# Minibinder variants against a DUF4388 domain-containing protein

The target is a DUF4388 domain-containing protein from unclassified Theionarchaea.

Target sequence: MELPKQKKLYSDLETRFTDLESLTKELKKRKLTGLLKLTFDACEGIIFFDDGKIMDGYEIFRDEMPVKDRKGRSTIERSKIEPGKINVYQLPREILQIFVMTLRERPTQTLHTMYADFRKLLNFYVERKLYGTLEVKTTQGRGYVLLDAGKPVDVFFCDRCGSEALEKLLDLVDKEDDCEIDIYSREGGVR

Starting binder: MRRFSRRERKRIGNALMLLVIIQQAIRVVDSVRNGDDISREELIRSLRSIKESLEIFLYMFYN

The two are predicted to dock like this:
């Protein structure tokens, strides 16, 4: 999961120089709504915060479904013994809930750009004013396209956001043989 | 090494997408037939997912 630099509260801290217990206490005091992401060699740990409270976390191992990590305990313990990079993001609660959904729930549909044109898929959502999130898996990371009544309210890819992130995502998808797209759609006209 | 033309890839893609939709529908039917503990909410959610998948397929088929 790659999020834009503009949303970062803390960037590229290292576990060997950072006491994660102390960091989570600071995030509680400032009532963070957002997430903490740890990138380790073998996995990625994510801890969600809502108004300073640790809600839950997930650990993501290569090619596996996210594993629920109660209160981020496994990620916190791993940070004490493994080198990793820490990034903390401040996000609106609505956006945070979307990212939680992509880790907690199965996508409503999975498509492949080998047979489903990504630009046509975007146009489908725009034209029909649909709600949802597209998670596009590329060799350079995951891109996220957030749609609210067909309008791309934000795009996240490779530390970029907005139109720049969308352009980069489209260009890369065009060059790759196949990208997997997970679709997390919501009922249109309600919510 | 390329084995398929653009037109052949499109036909294969359409067939694969239809297969996915059919598999989704079969899973719902099996859940209902076997008396699985599927809630009304889960059933409606599954049917809405199938409906959206069909709409996406039709859009891509005609565009």
């Amino acid at each position: 999961m790659e999020l834009p630099k503009q949303k970062k509260l803390y960037s590229d801290l290292e576990t060997r120089f950072t006491d994660l217990e102390s960091l989570t206490k600071e995030l509680k005091k400032r009532k963070l709504t957002g997430l903490l992401k740890l990138t380790f060699d073998a996995c990625e740990g994510i801890i969600f915060f809502d108004d300073g409270k640790i809600m839950d976390g997930y650990e993501i191992f290569r090619d596996e479904m996210p594993v629920k990590d109660r209160k981020g305990r496994s990620t916190i313990e791993r940070s004490k013994i493994e080198p990793g990079k820490i990034n903390v993001y401040q996000l609106p609660r609505e956006i945070l809930q979307i990212f939680v959904m992509t880790l907690r729930e199965r996508p409503t549909q999975t498509l492949h750009t080998m047979y489903a044109d990504f630009r046509k898929l975007l146009n489908f959502y725009v034209e029909r004013k649909l709600y949802g999130t597209l998670e596009v898996k590329t060799t350079q990371g995951r891109g996220y396209v957030l749609l609210d009544a067909g309008k791309p309210v934000d795009v996240f890819f490779c530390d970029r956001c907005g139109s720049e992130a969308l352009e980069k995502l489209l260009d890369l998808v065009d060059k790759e043989d196949d990208c997997e797209i997970d679709i997390y759609s919501r009922e249109g006209g309600v919510r | 090494m390329r084995r398929f033309s653009r037109r052949e890839r499109k036909r294969i893609g359409n067939a694969l997408m239809l297969l996915v939709i059919i598999q989704q529908a079969i899973r719902v039917v099996d859940s209902v037939r076997n008396g699985d503990d599927i809630s009304r909410e889960e059933l409606i959610r599954s049917l809405r997912s199938i409906k959206e998948s069909l709409e996406i397929f039709l859009y891509m088929f005609y565009n």

Every structure and effect described here comes from computational prediction, and none has been measured.

## The binder's first helix

Q: Can you tell me whether G13K in the binder improves or worsens predicted binding to the target?

A: It improves it greatly. Glycine 13 has no side chain and only grazes the target's Y115, whereas lysine packs against that residue. The binder's L16 loses its own contact with Y115 in this model. A long side chain probably fills space that glycine leaves empty, and lysine also favors a helix more than glycine does. This variant becomes the best design so far.

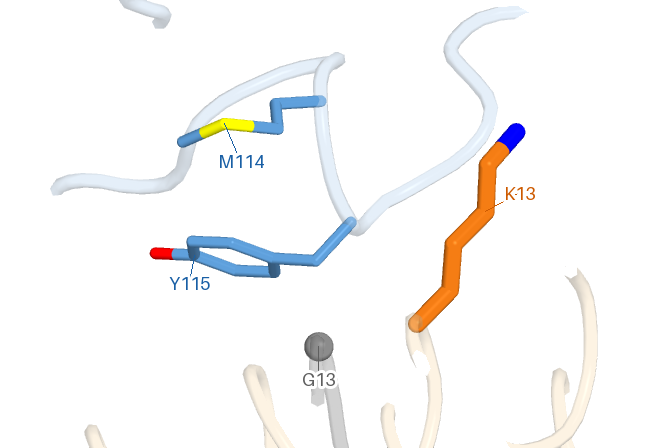
G13K beside the target's M114 and Y115, with the old residue in gray, the new side chain in orange and target residues in blue. Here and below, any dashes link polar atoms that lie close in one sampled model; the description keeps to bonds found in a majority of the models.

Q: Does Q24R strengthen the binder's predicted binding to the target?

A: Yes, it is expected to strengthen binding. Glutamine 24 forms a hydrogen bond with the target's Q109. Arginine keeps that bond and also reaches the backbone of the target's T110. Its length and its broad, hydrogen-donating tip seem well suited to this strand of the target. Q24R joins G13K in the best design so far.

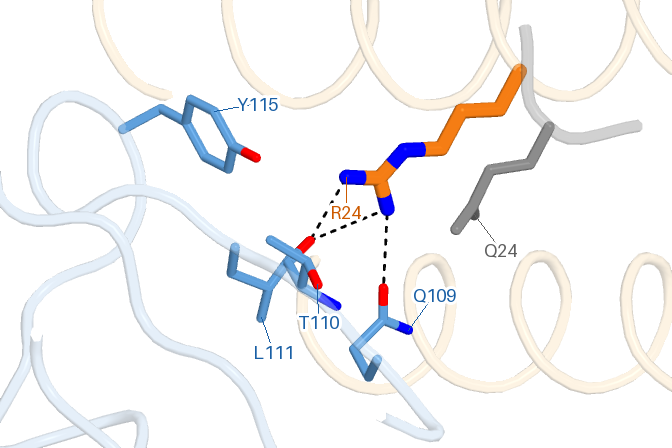
Q24R with the target's Q109, T110, L111 and Y115.

Q: Could V20E cost the binder some of its grip on the target?

A: Yes, the modelled grip loosens sharply. Both valine and glutamate at position 20 pack against the target's Y115, but the surroundings suffer. The binder's R24 and the backbone of its S49 lose hydrogen bonds to the target's Q109, and its E52 comes away from the target's Y125. A charged group is probably hard to accommodate where a compact, nonpolar one sat. V20 stays.

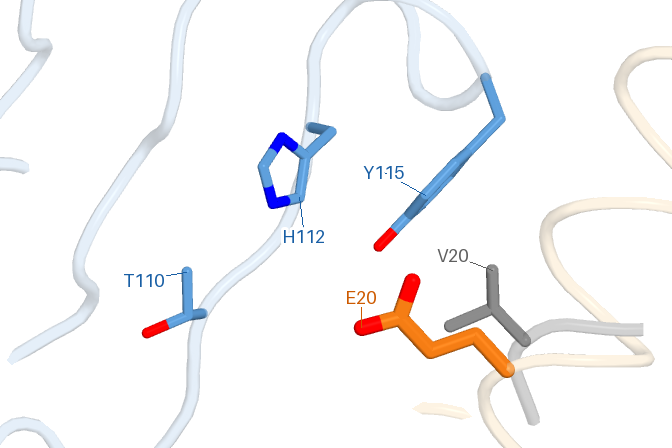
V20E with the target's T110, H112 and Y115.

## In and around the target's helical patch

Q: Can you tell me whether Y59R improves or worsens predicted binding?

A: It worsens it greatly. Tyrosine 59, on the binder's second helix, lies against the target's K120, F124 and E127 and forms a hydrogen bond with E127. With arginine there, the complex has no reliable predicted arrangement, so no new contacts can be described. Arginine could in principle pair with E127, but that apparently cannot substitute for an aromatic ring lying across this helix. Y59 is retained.

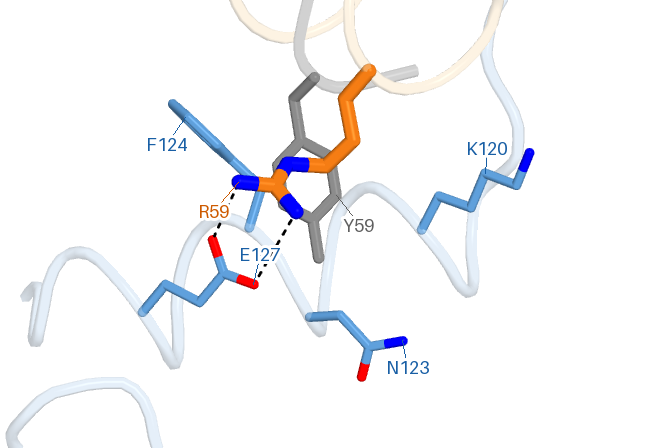
Y59R with the target's K120, N123, F124 and E127.

Q: Does I56L strengthen binding in the model?

A: No, predicted binding gets much weaker. The binder's I56 nestles among the target's L111, L121, F124 and Y125, a hydrophobic cluster that spans a strand and a helix. Leucine keeps L121 and F124 but loses L111 and Y125. Farther off, the binder's R45 loses its contacts with the target's R106 and P107. Leucine is the same size as isoleucine but branches farther from the backbone, so this site appears to depend on shape as well as hydrophobicity. I56 stays.

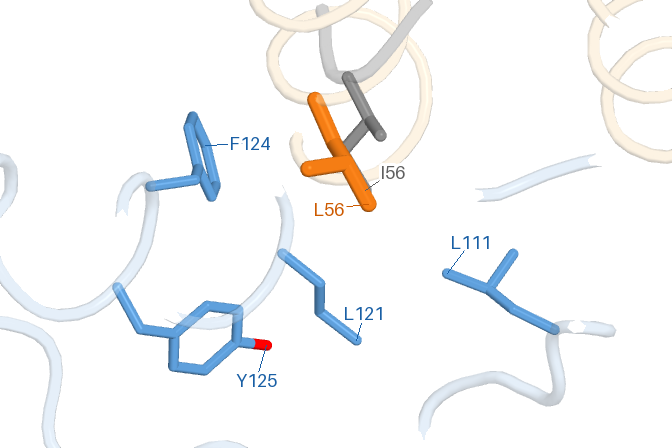
I56L with the target's L111, L121, F124 and Y125.

Q: Could K13R cost the binder some of its grip?

A: No, the predicted grip stays about as before. Lysine packs against the target's Y115, while arginine only brushes M114, Y115 and D117. Since the looser contact costs nothing evident, close packing on Y115 is unlikely to be the whole reason that lysine outperforms glycine. Helix preference or positive charge, which lysine and arginine share, may contribute. The best design so far keeps K13.

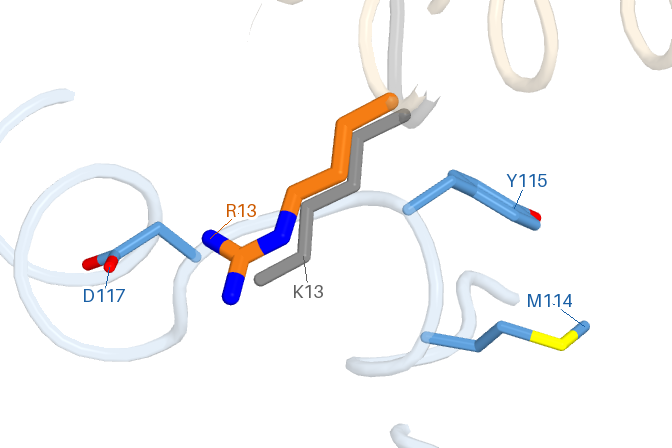
K13R with the target's M114, Y115 and D117.

Q: Can you tell me whether F57L improves or worsens computed binding?

A: It improves it. Neither phenylalanine nor leucine at the binder's position 57 makes a lasting contact with the target, so the contacts do not explain the gain. One possibility is that leucine helps the binder's own helices settle, next to the sensitive I56. F57L is carried forward with G13K and Q24R.

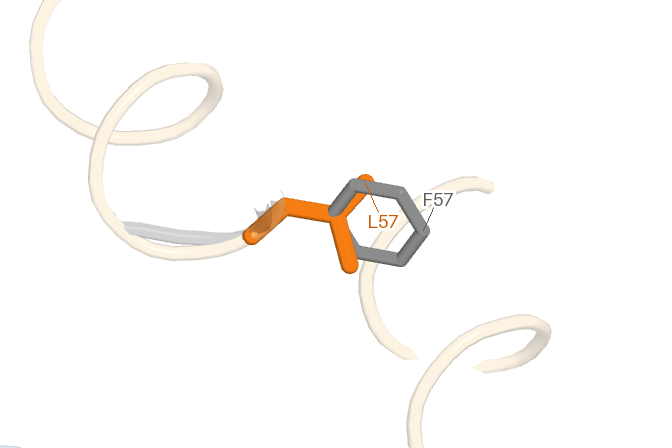
F57L, with no target residue near enough to be drawn.

Q: Does M60F strengthen predicted binding?

A: No, binding is expected to stay about the same. Methionine and phenylalanine both pack against the target's A116, K120 and L121, although the binder's Y59 loses its contact with K120 in the variant. This part of the hydrophobic surface seems to accept either a flexible chain or a ring, with no reward for the added bulk. M60 remains.

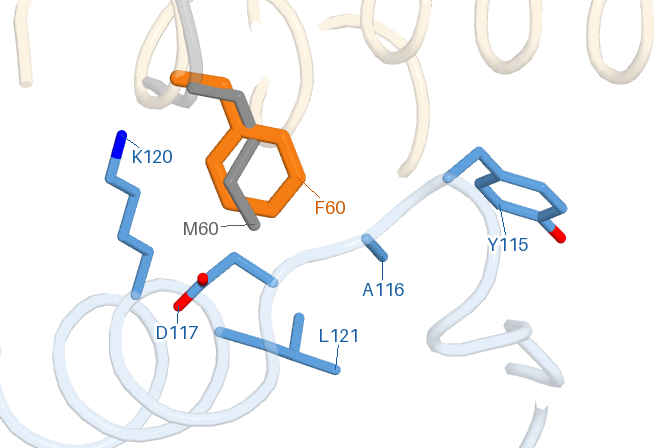
M60F with the target's Y115, A116, D117, K120 and L121.

Q: Could Y59E cost the binder some of its grip?

A: Yes, the computed grip becomes far looser. In the best design so far, tyrosine covers the target's K120, N123, F124 and E127. Glutamate keeps only the packing on F124, and it puts a negative charge near E127 where tyrosine offers a hydrogen bond. Repulsion may add to the damage, but positively charged arginine also fares badly here. The likelier common cause is loss of the broad ring and its hydroxyl, and Y59 is kept.

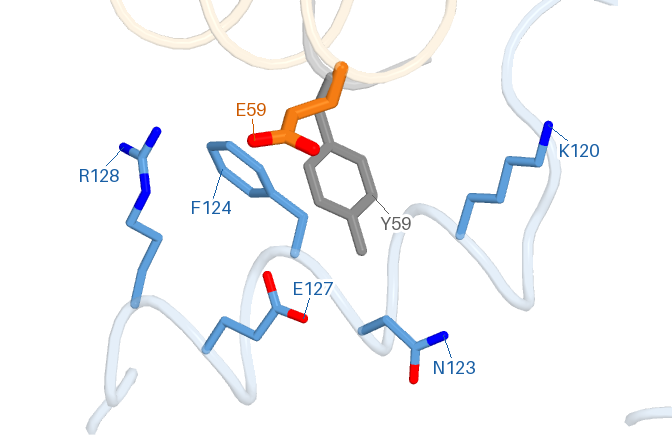
Y59E with the target's K120, N123, F124, E127 and R128.

## Along the second helix and across to the first

Q: Can you tell me whether L47I improves or worsens predicted binding?

A: Neither; it looks neutral. Position 47 of the binder has no steady contact with the target as either leucine or isoleucine. Nearby, the binder's S49 picks up a hydrogen bond to the backbone of the target's T108, without evident benefit. An exchange of these two isomers, so costly at position 56, seems to matter little away from the contact surface. L47 stays.

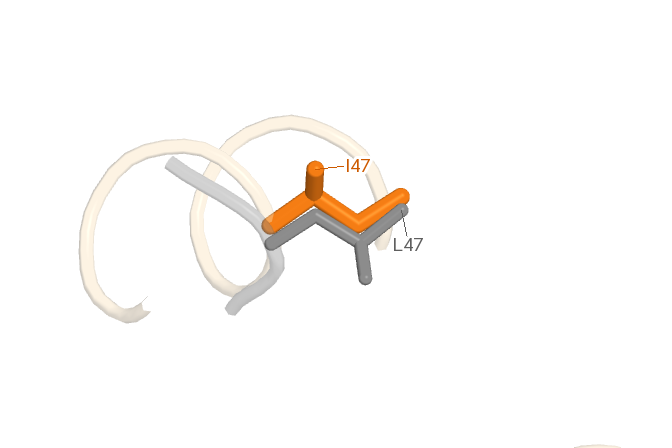
L47I, with no target residue close enough to appear.

Q: Does S49T strengthen the binder's modelled binding?

A: No, predicted binding gets much weaker. The binder's S49 forms hydrogen bonds with the target's Q109, through both its side chain and a backbone interaction. Threonine keeps the backbone interaction, but its hydroxyl bonds to the backbone of the target's T108 instead of to Q109. The added methyl group may crowd the site or turn the hydroxyl away, and threonine is also a poor helix former. Still, the contacts change little for so large a loss. S49 is retained.

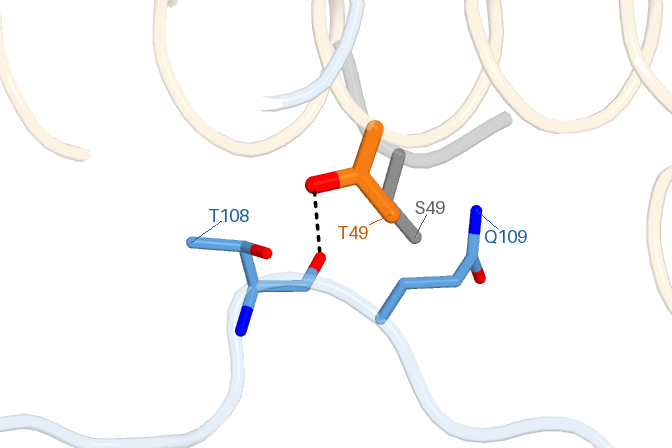
S49T with the target's T108 and Q109.

Q: Could R48K cost the binder some of its grip?

A: No, the grip is predicted to stay much as it was. Arginine 48 forms a salt bridge with the target's E187, while lysine has no lasting contact with the target. The bridge therefore seems to contribute little, as is common for charge pairs exposed to water, though lysine does preserve the positive charge. R48 stays.

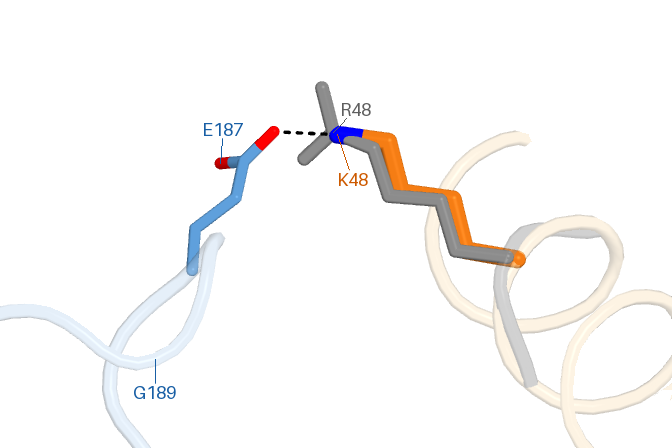
R48K with the target's E187 and G189.

Q: Can you tell me whether E55I improves or worsens predicted binding?

A: It worsens it. The binder's E55 packs against the target's F124 and forms a salt bridge with R128. Isoleucine keeps the packing but cannot pair with a charge. The binder's E52 also loses its hydrogen bond to the target's Q109 and its packing on Y125, and R45 no longer packs on the target's R106. Glutamate probably suits this spot because its stem can lie on the ring while its tip meets the arginine. E55 is kept.

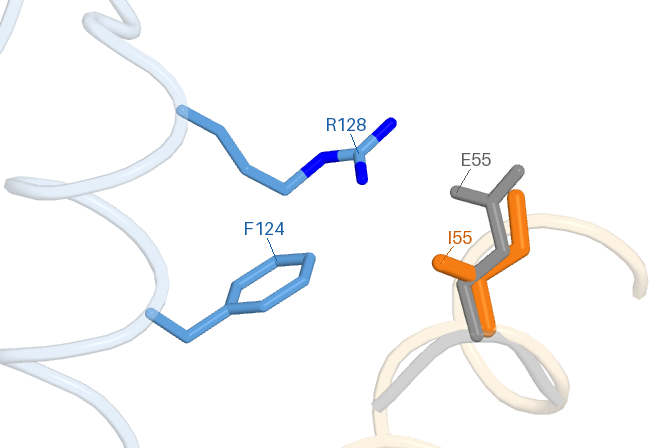
E55I with the target's F124 and R128.

Q: Does S53G strengthen binding in the prediction?

A: No, computed binding stays about the same. The binder's S53 forms a hydrogen bond with the target's Q109, which glycine only just touches. Meanwhile the binder's M17 gains packing against the target's L111. Either that compensates, or the serine's bond is dispensable while other binder residues hold Q109. S53 remains in place.

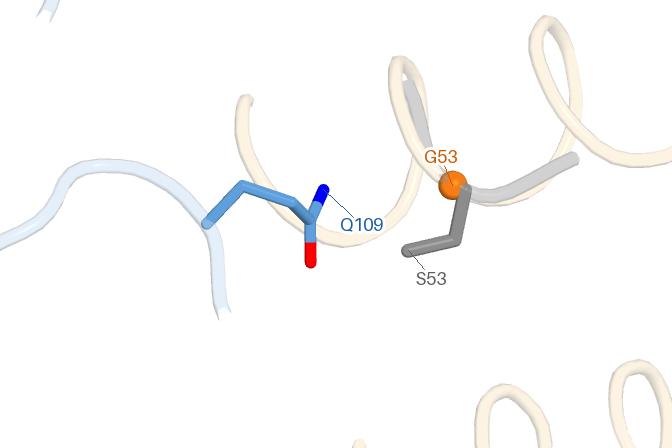
S53G with the target's Q109.

Q: Could V20R cost the binder some of its grip?

A: Yes, the predicted grip loosens a great deal. Arginine packs on the target's Y115, as valine does, but the binder's R24 loses its hydrogen bonds to Q109 and T110, and its E42 loses a salt bridge with the target's R106. New contacts with the target's M114, L111 and T108 do not make up for this. Both charges fare poorly at position 20 and both disturb R24, which suggests that the site needs a compact, nonpolar side chain. V20 stays.

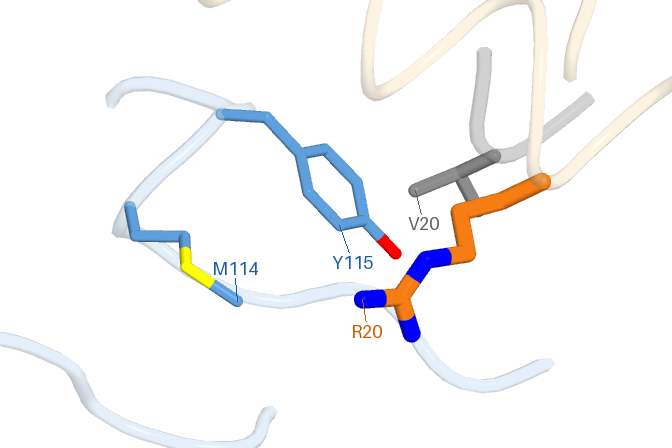
V20R with the target's M114 and Y115.

Q: Can you tell me whether I56T improves or worsens predicted binding?

A: It worsens it severely. Isoleucine packs among the target's L111, L121, F124 and Y125, whereas with threonine the binder is not placed on the target with any confidence. Threonine branches at the same atom as isoleucine, but it is shorter and would bring a hydroxyl into a largely nonpolar site. Together with I56L, this suggests that neither branching nor hydrophobicity is enough alone. I56 is retained.

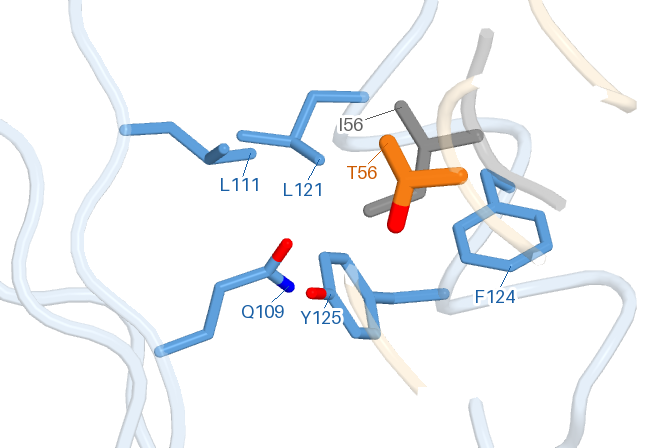
I56T with the target's Q109, L111, L121, F124 and Y125.

## The interface as a whole

The best design overall is G13K+Q24R+F57L. It is predicted to bind far better than the starting binder, and its interface is modelled with confidence.

Final binder: MRRFSRRERKRIKNALMLLVIIQRAIRVVDSVRNGDDISREELIRSLRSIKESLEILLYMFYN

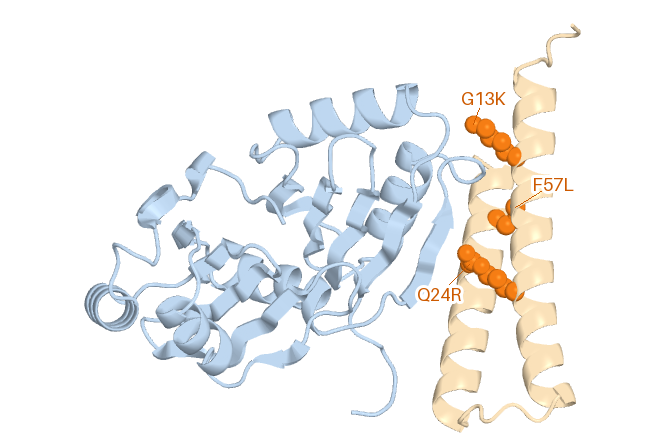
The final complex, with the target in pale blue, the binder in pale orange and the side chains that differ from the start as orange spheres.

On the binder's second helix, the predictions favor isoleucine at 56, fitted among the target's L111, L121, F124 and Y125, and tyrosine at 59, lying across F124 and bonding to E127. They also favor glutamate at 55, facing the target's R128, and a small serine at 49, against Q109. Leucine is preferred to phenylalanine at 57, for reasons the contacts leave open.

On the first helix, they favor lysine or arginine at 13 and compact, nonpolar valine at 20, both near the target's Y115, along with arginine at 24 to reach Q109 and the T110 backbone. The binder's positions 47, 48, 53 and 60 tolerate the replacements tried, with no predicted gain.

The changes to avoid, by these predictions, are a charged side chain at 20 or 59, loss of the acid at 55, and even the seemingly mild replacements I56L, I56T and S49T.